The target was serine acetyltransferase from the Terrabacteria group.

Target sequence: MIGGIAYYWLKLLGVEIPLPVTIGEDFELAHGGFGVVIHPCTTIGKRVKVYPGVTLGRADIFRPITQSHFEGIVVEDDAILCPGAKILCKEGILRIGRGSVVGANAVLLESTGVNEIWAGIPAKCVGMRDGDN

Starting minibinder sequence: SDEDSSEEREVLEAIKKNPDYYQSLMESQIKDFEDDFKAVAEKLKRQGNYENARIVESAGEETGAMMKKSAAAIMAEAKAA

Backbone model:
């Protein structure tokens, strides 16, 4: 269940979460998730929180089709995707590690580790998340 | 599920009552999305970061096309209903 929100009404407001997306328990689409767009080849873990304006997108259209290696996007358990963050996978699998935070309006172009905080354009690791679980 | 089918019918009926409004709403959302990605790409270009700007442009184009296809499908479904 996507946040318990009336999903079909949200599509009129630009929320795009295609049916192939797999979503773990206790997923939260914060504040109705307005403007959230998620690529179909995305797997979302447990207790992930996604804020408005987040994009999980494929970014290899500029490559010749014979050189495209996009495989998908994985958002691991407990990750937090802050408002306006753009997670853009240019090849292979882009993985947002367990418990990691992608900061507001950050442009993430590579995988994170566990419990990392990433911010900026392009995003860089700026710290570790405090506390456990 | 039955809840999803009922909600889908409500959305399609709303679109049928005022199709121009909902089409414009979705087009505006898609334009805002595309403009945001263009602005990010331009920021990266001003930094001299042309490779990452190209990546952002690619994502904006691919995702924008997906959003347009989805919007067209729901409008077509409402017209057929």
């Amino acid at each position: 269940m996507i946040g318990g929100i009336a999903y079909y009404w949200l599509k009129l407001l630009g929320v795009e979460i295609p049916l192939p997306v797999t979503i773990g328990e206790d997923f939260e689409l914060a504040h109705g998730g307005f403007g959230v767009v998620i690529h179909p080849c995305t797997t979302i873990g447990k207790r992930v929180k996604v804020y408005p304006g987040v994009t999980l997108g494929r970014a290899d259209i500029f490559r010749p089709i014979t050189q495209s290696h996009f495989e998908g996007i994985v958002v691991e358990d407990d990750a937090i995707l802050c408002p306006g963050a753009k997670i853009l996978c240019k090849e292979g699998i882009l993985r947002i590690g367990r418990g990691s935070v992608v900061g507001a309006n950050a442009v993430l172009l590579e995988s994170t580790g566990v419990n990392e905080i990433w911010a900026g354009i392009p995003a860089k690791c700026v710290g570790m998340r405090d506390g456990d679980n | 599920s039955d809840e999803d089918s009922s909600e889908e019918r409500e959305v399609l009926e709303a679109i049928k009552k005022n199709p121009d409004y909902y089409q414009s709403l979705m087009e505006s959302q898609i334009k805002d999305f595309e403009d945001d990605f263009k602005a990010v790409a331009e920021k990266l270009k001003r930094q001299g970061n042309y490779e990452n700007a190209r990546i952002v442009e690619s994502a904006g184009e691919e995702t924008g096309a997906m959003m347009k296809k989805s919007a067209a499908a729901i409008m077509a479904e409402a017209k057929a209903a």

All structures and binding effects described here were predicted by computation, not measured at the bench.

The first step combined E8→L in the binder's first helix with M26→Y in its second, and predicted binding became much stronger. L8 lay against the target's Y8, as the glutamate had, but offered the ring a nonpolar surface. M26 had only grazed target K11 and L12, whereas Y26 hydrogen-bonded to the backbone of K11. Either mutation could have supplied the gain. Both were kept, and this design became the incumbent, the best so far and the basis for the next step.

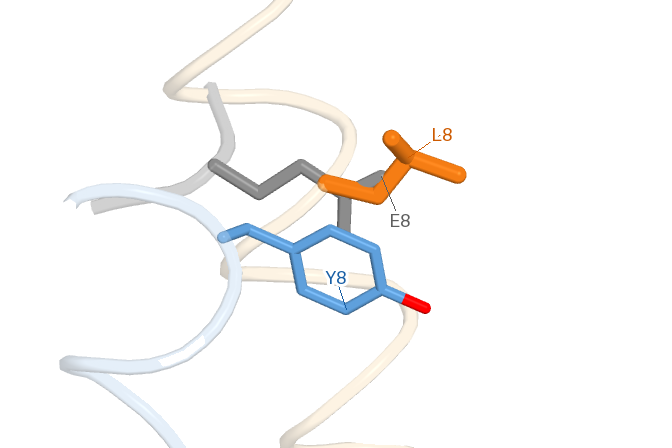
E8→L beside target Y8, with the old side chain in gray, the new one in orange and the target's residues in blue. These views use one predicted model apiece and draw its polar contacts as dashes; the discussion ignores those that don't recur across predictions.

K43→Q, in the second helix, left predicted binding essentially unchanged. Lysine and glutamine both just brushed the target's I121, so the charge seemed to matter little here. The incumbent kept K43.

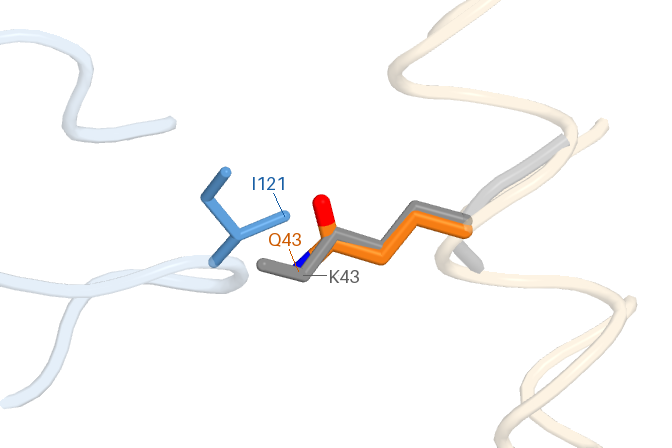
K43→Q near target I121.

One residue along, L44→K made predicted binding much weaker. The leucine had packed against target I121, and with lysine the binder could not be placed with confidence. Putting a charge into a hydrophobic contact was the likely cost, and L44 stayed.

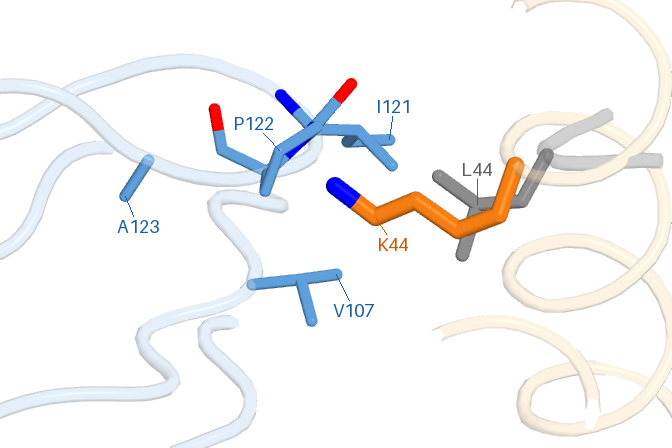
L44→K, with the variant laid onto the earlier design's pose, near target V107, I121, P122 and A123.

With Q47→H, further down the same helix, predicted binding was weaker. The glutamine had lightly touched target I121 and P122, while the histidine made no consistent contact. Perhaps the more flexible amide reached this loop more easily, though such faint contacts explained little. The mutation was dropped.

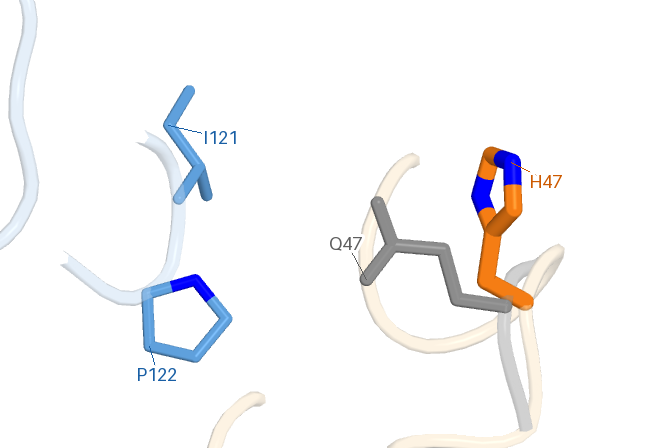
Q47→H near target I121 and P122.

Next came E7→F in the first helix together with E62→K in the third, and predicted binding was far weaker. No reliable pose emerged. E7 had nestled against target I5, A6, Y8 and W9 and hydrogen-bonded to the backbone of Y7 and W9, which a phenylalanine side chain cannot do. E62 had rested against target R58, close to D60, so lysine would have traded repulsion from the aspartate for repulsion from the arginine. Either mutation could have been responsible, and neither was kept.

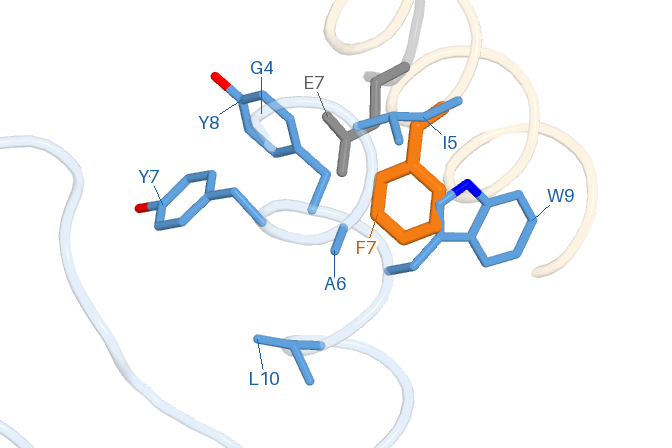
E7→F, with the variant laid onto the earlier design's pose, near target G4, I5, A6, Y7, Y8, W9 and L10.

Predicted binding was also much weaker after S70→A in the third helix. The serine had hydrogen-bonded to both K11 and E16 of the target, and the alanine scarcely reached either. Since the two side chains differ only by a hydroxyl, those bonds were probably important. S70 was retained.

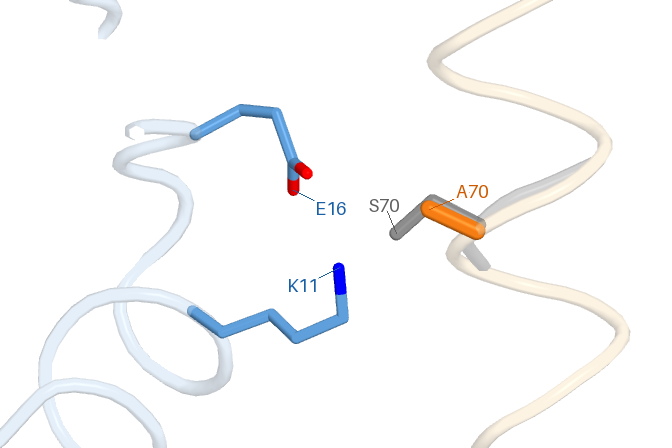
S70→A beside target K11 and E16.

N52→V, near the start of the third helix, gave much weaker predicted binding. Valine packed against target L109 just as asparagine had, but the binder's V40 lost its contact with target K86. The β-branched side chain may have disturbed the local helix or the way the binder sat, although the contacts did not settle this. The incumbent stood.

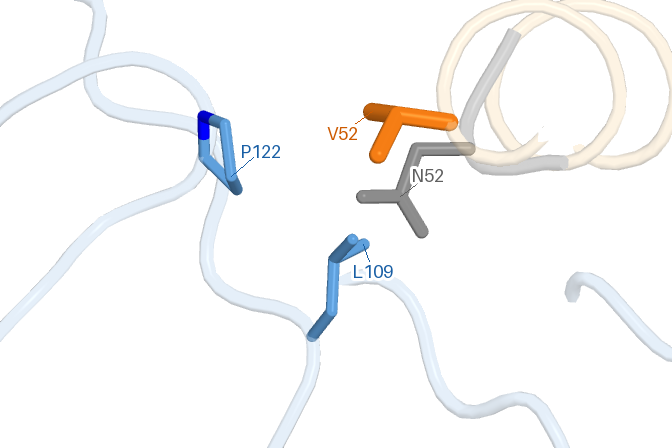
N52→V near target L109 and P122.

A turn further on, I55→Y made predicted binding stronger. Isoleucine had packed only against the target's K90. Tyrosine kept that contact, added target A59 and F62, and hydrogen-bonded to R63, while the binder's Q47 gained a hydrogen bond to the backbone of target I121. A broad ring with a polar tip apparently suited this mix of nonpolar and basic loop residues. This design became the incumbent.

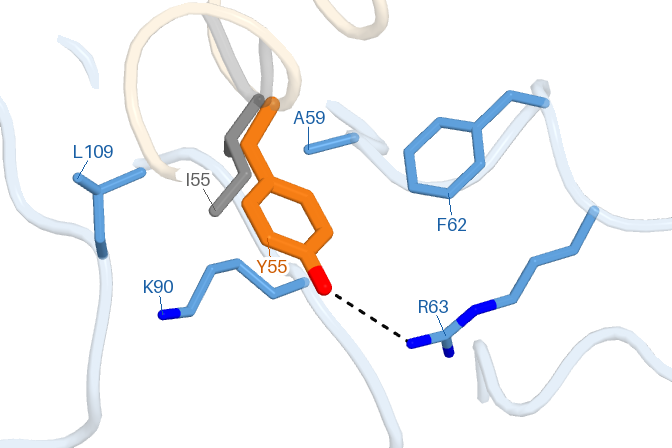
I55→Y among target A59, F62, R63, K90 and L109.

E3→D, near the binder's N-terminus, made no appreciable difference to predicted binding. Neither acid held a lasting contact with the target, so shortening the side chain had little to affect. E3 remained.

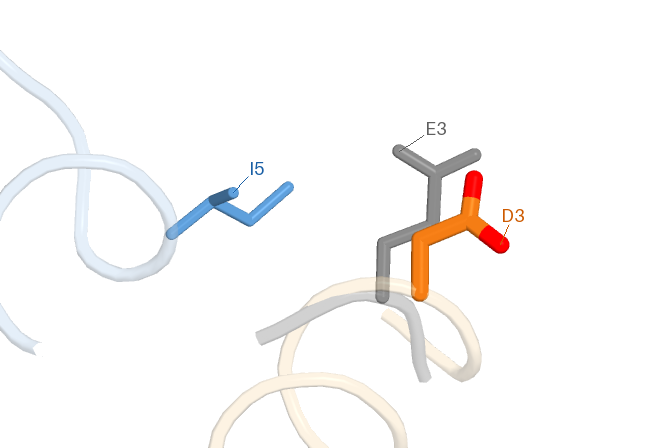
E3→D, shown with target I5.

When D4→E in the first helix was paired with Y26→A in the second, predicted binding became much weaker. Position 4 lost only a glancing contact with target Y8. Position 26 lost both its packing against target K11 and its hydrogen bond to that residue's backbone, and the binder's Q29 let go of target G14. New contacts, from binder L44 to target P122 and binder N52 to target K90, evidently did not compensate. Removing the tyrosine looked the likelier cause, but it was not tested alone. Both mutations were discarded.

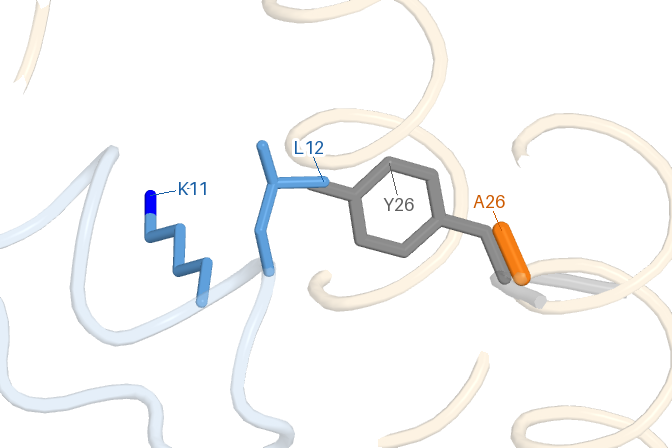
Y26→A near target K11 and L12.

I74→L, late in the third helix, led to stronger predicted binding. Both isomers packed against target K11, and the differences appeared elsewhere. The binder's L25 now met target L13, and Y26 moved its hydrogen bond from the backbone of target K11 to that of L12, against which it also packed. Binder Q29 lost its contacts with target G14. Leucine's shape may have let the second helix settle better against this stretch of the target. L74 was carried forward in the new incumbent.

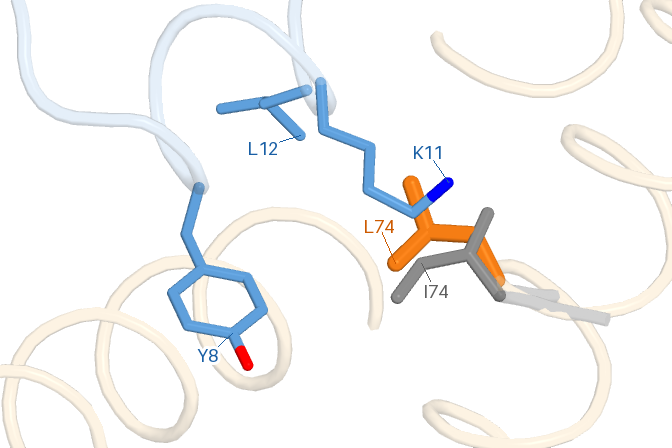
I74→L near target Y8, K11 and L12.

The pair V11→E and K43→L, in the first and second helices, left predicted binding far weaker. V11 had packed against target Y8, W9 and L12, of which the glutamate kept only L12. The binder's E10, Y22 and L25 also lost their contacts with target W9, L12 and L13, respectively. Position 43 packed against target I121 before and after. The losses pointed to a charge being unwelcome on the target's hydrophobic helix, though the two mutations were not separated. Neither was adopted.

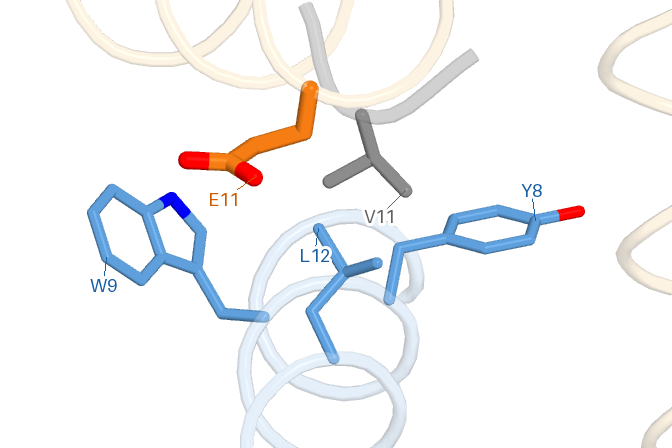
V11→E beside target Y8, W9 and L12.

Much weaker predicted binding likewise followed L8→I in the first helix combined with L44→H in the second. I8 still lay against target Y8, but binder E7 no longer did, and binder L25 and Y26 stopped packing against target L13 and L12. H44 contacted target V107 in place of I121. Together with the earlier lysine result, this suggested that position 44 preferred a nonpolar side chain, but branching at position 8 could also have contributed. Both leucines stayed.

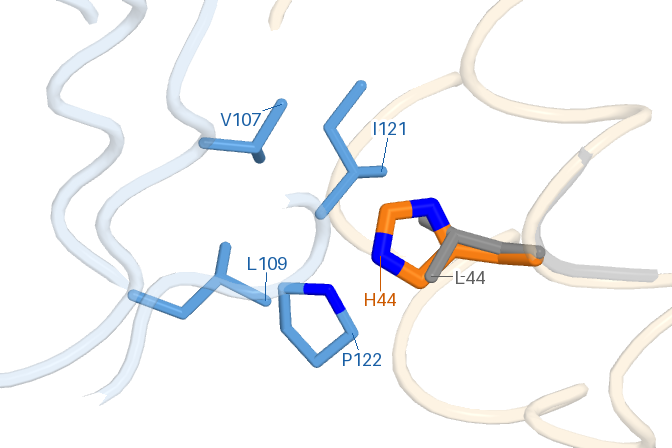
L44→H near target V107, L109, I121 and P122.

D36→M, in the middle of the second helix, produced weaker predicted binding. The aspartate had formed a salt bridge with target K86, whereas methionine could only lie against the lysine. Nonpolar contact was apparently a poor substitute for the charge pair, and D36 was kept.

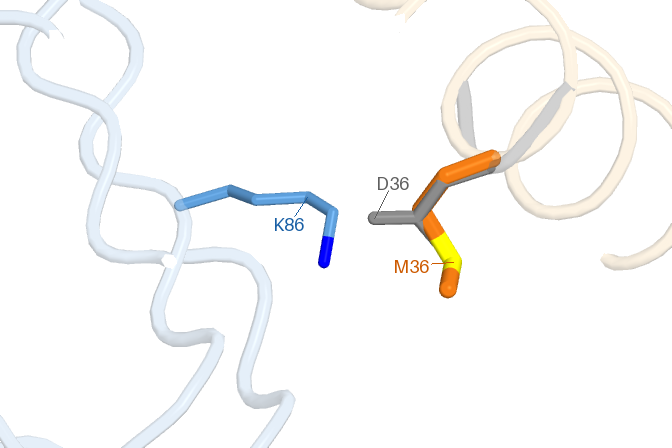
D36→M beside target K86.

For A59→D in the binder's third helix, predicted binding was much weaker. The alanine had fitted against the target's own A59 and L88. Aspartate kept these contacts, added target G57 and R58, and hydrogen-bonded to the R58 backbone. Elsewhere, binder L25 and Q29 gained contacts with target F34, and Q29 with G14, but binder F33 came away from target T55 and binder S58 from target A59. Burying a larger, charged group probably cost more than the new contacts returned. The incumbent kept its alanine.

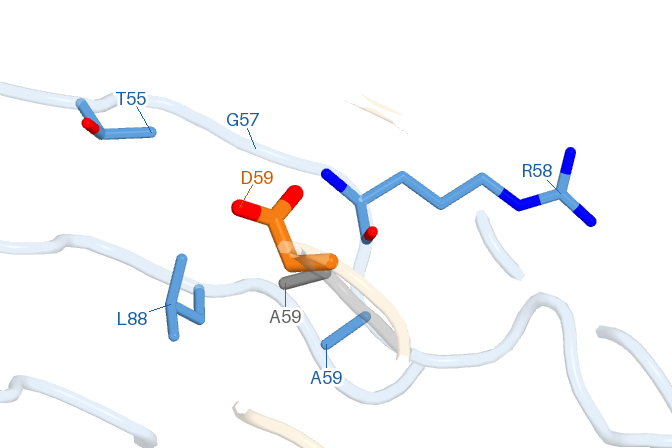
Binder A59→D among target T55, G57, R58, A59 and L88.

V11→L, back in the first helix, made predicted binding far weaker. Leucine touched the same target residues as valine, Y8, W9 and L12, but the binder's E10, I15 and L25 lost target W9, L12 and L13, respectively. Binder Q29 gained a hydrogen bond to the target's L12 backbone and binder V56 reached target L88, consistent with a shift in the pose. The longer side chain may have propped the helices apart, so hydrophobicity alone seemed insufficient here. V11 was retained.

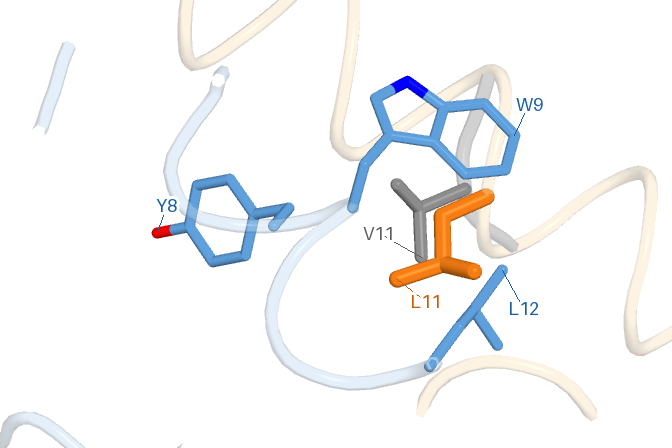
V11→L beside target Y8, W9 and L12.

The best design overall carried E8→L, M26→Y, I55→Y and I74→L. Its interface was modelled with confidence, and its predicted binding was much stronger than that of the starting design.

Final sequence: SDEDSSELREVLEAIKKNPDYYQSLYESQIKDFEDDFKAVAEKLKRQGNYENARYVESAGEETGAMMKKSAAALMAEAKAA

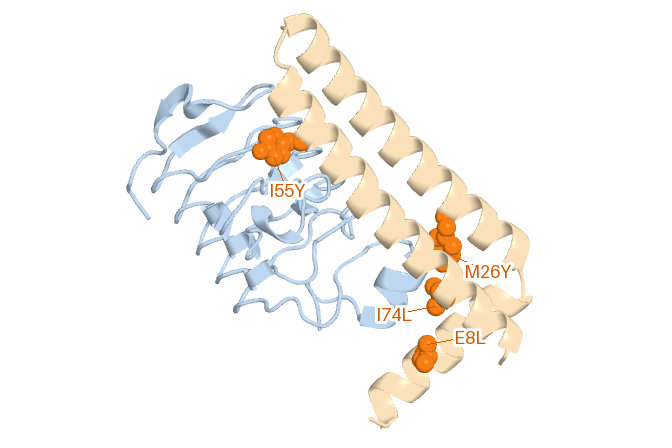
The whole final complex, with the target in pale blue, the binder in pale orange and the side chains that differ from the start as orange spheres.

Against the target's helical Y8, W9, K11 and L12, the predictions favored closely fitted hydrophobic side chains: a compact valine at binder position 11, leucine at 74, and L8 with Y26, whose benefit was seen only as a pair. Against the target's loops, they favored leucine at binder position 44 for I121, and tyrosine at 55 to span F62, R63 and K90. Between these regions, binder position 59 suited a small, uncharged residue beside target L88, while binder F33 and F37 covered target T55 but were never varied.

The favored polar groups were a hydroxyl at binder position 70 for target K11 and E16, an acid at 36 for target K86, and the amides of Q47 and N52 near target I121 and K90. Binder positions 3 and 43 tolerated modest changes. The predictions argued against putting charges into nonpolar contacts, adding bulk at snug positions such as 11, and giving up a well-placed hydrogen bond or salt bridge for nonpolar surface.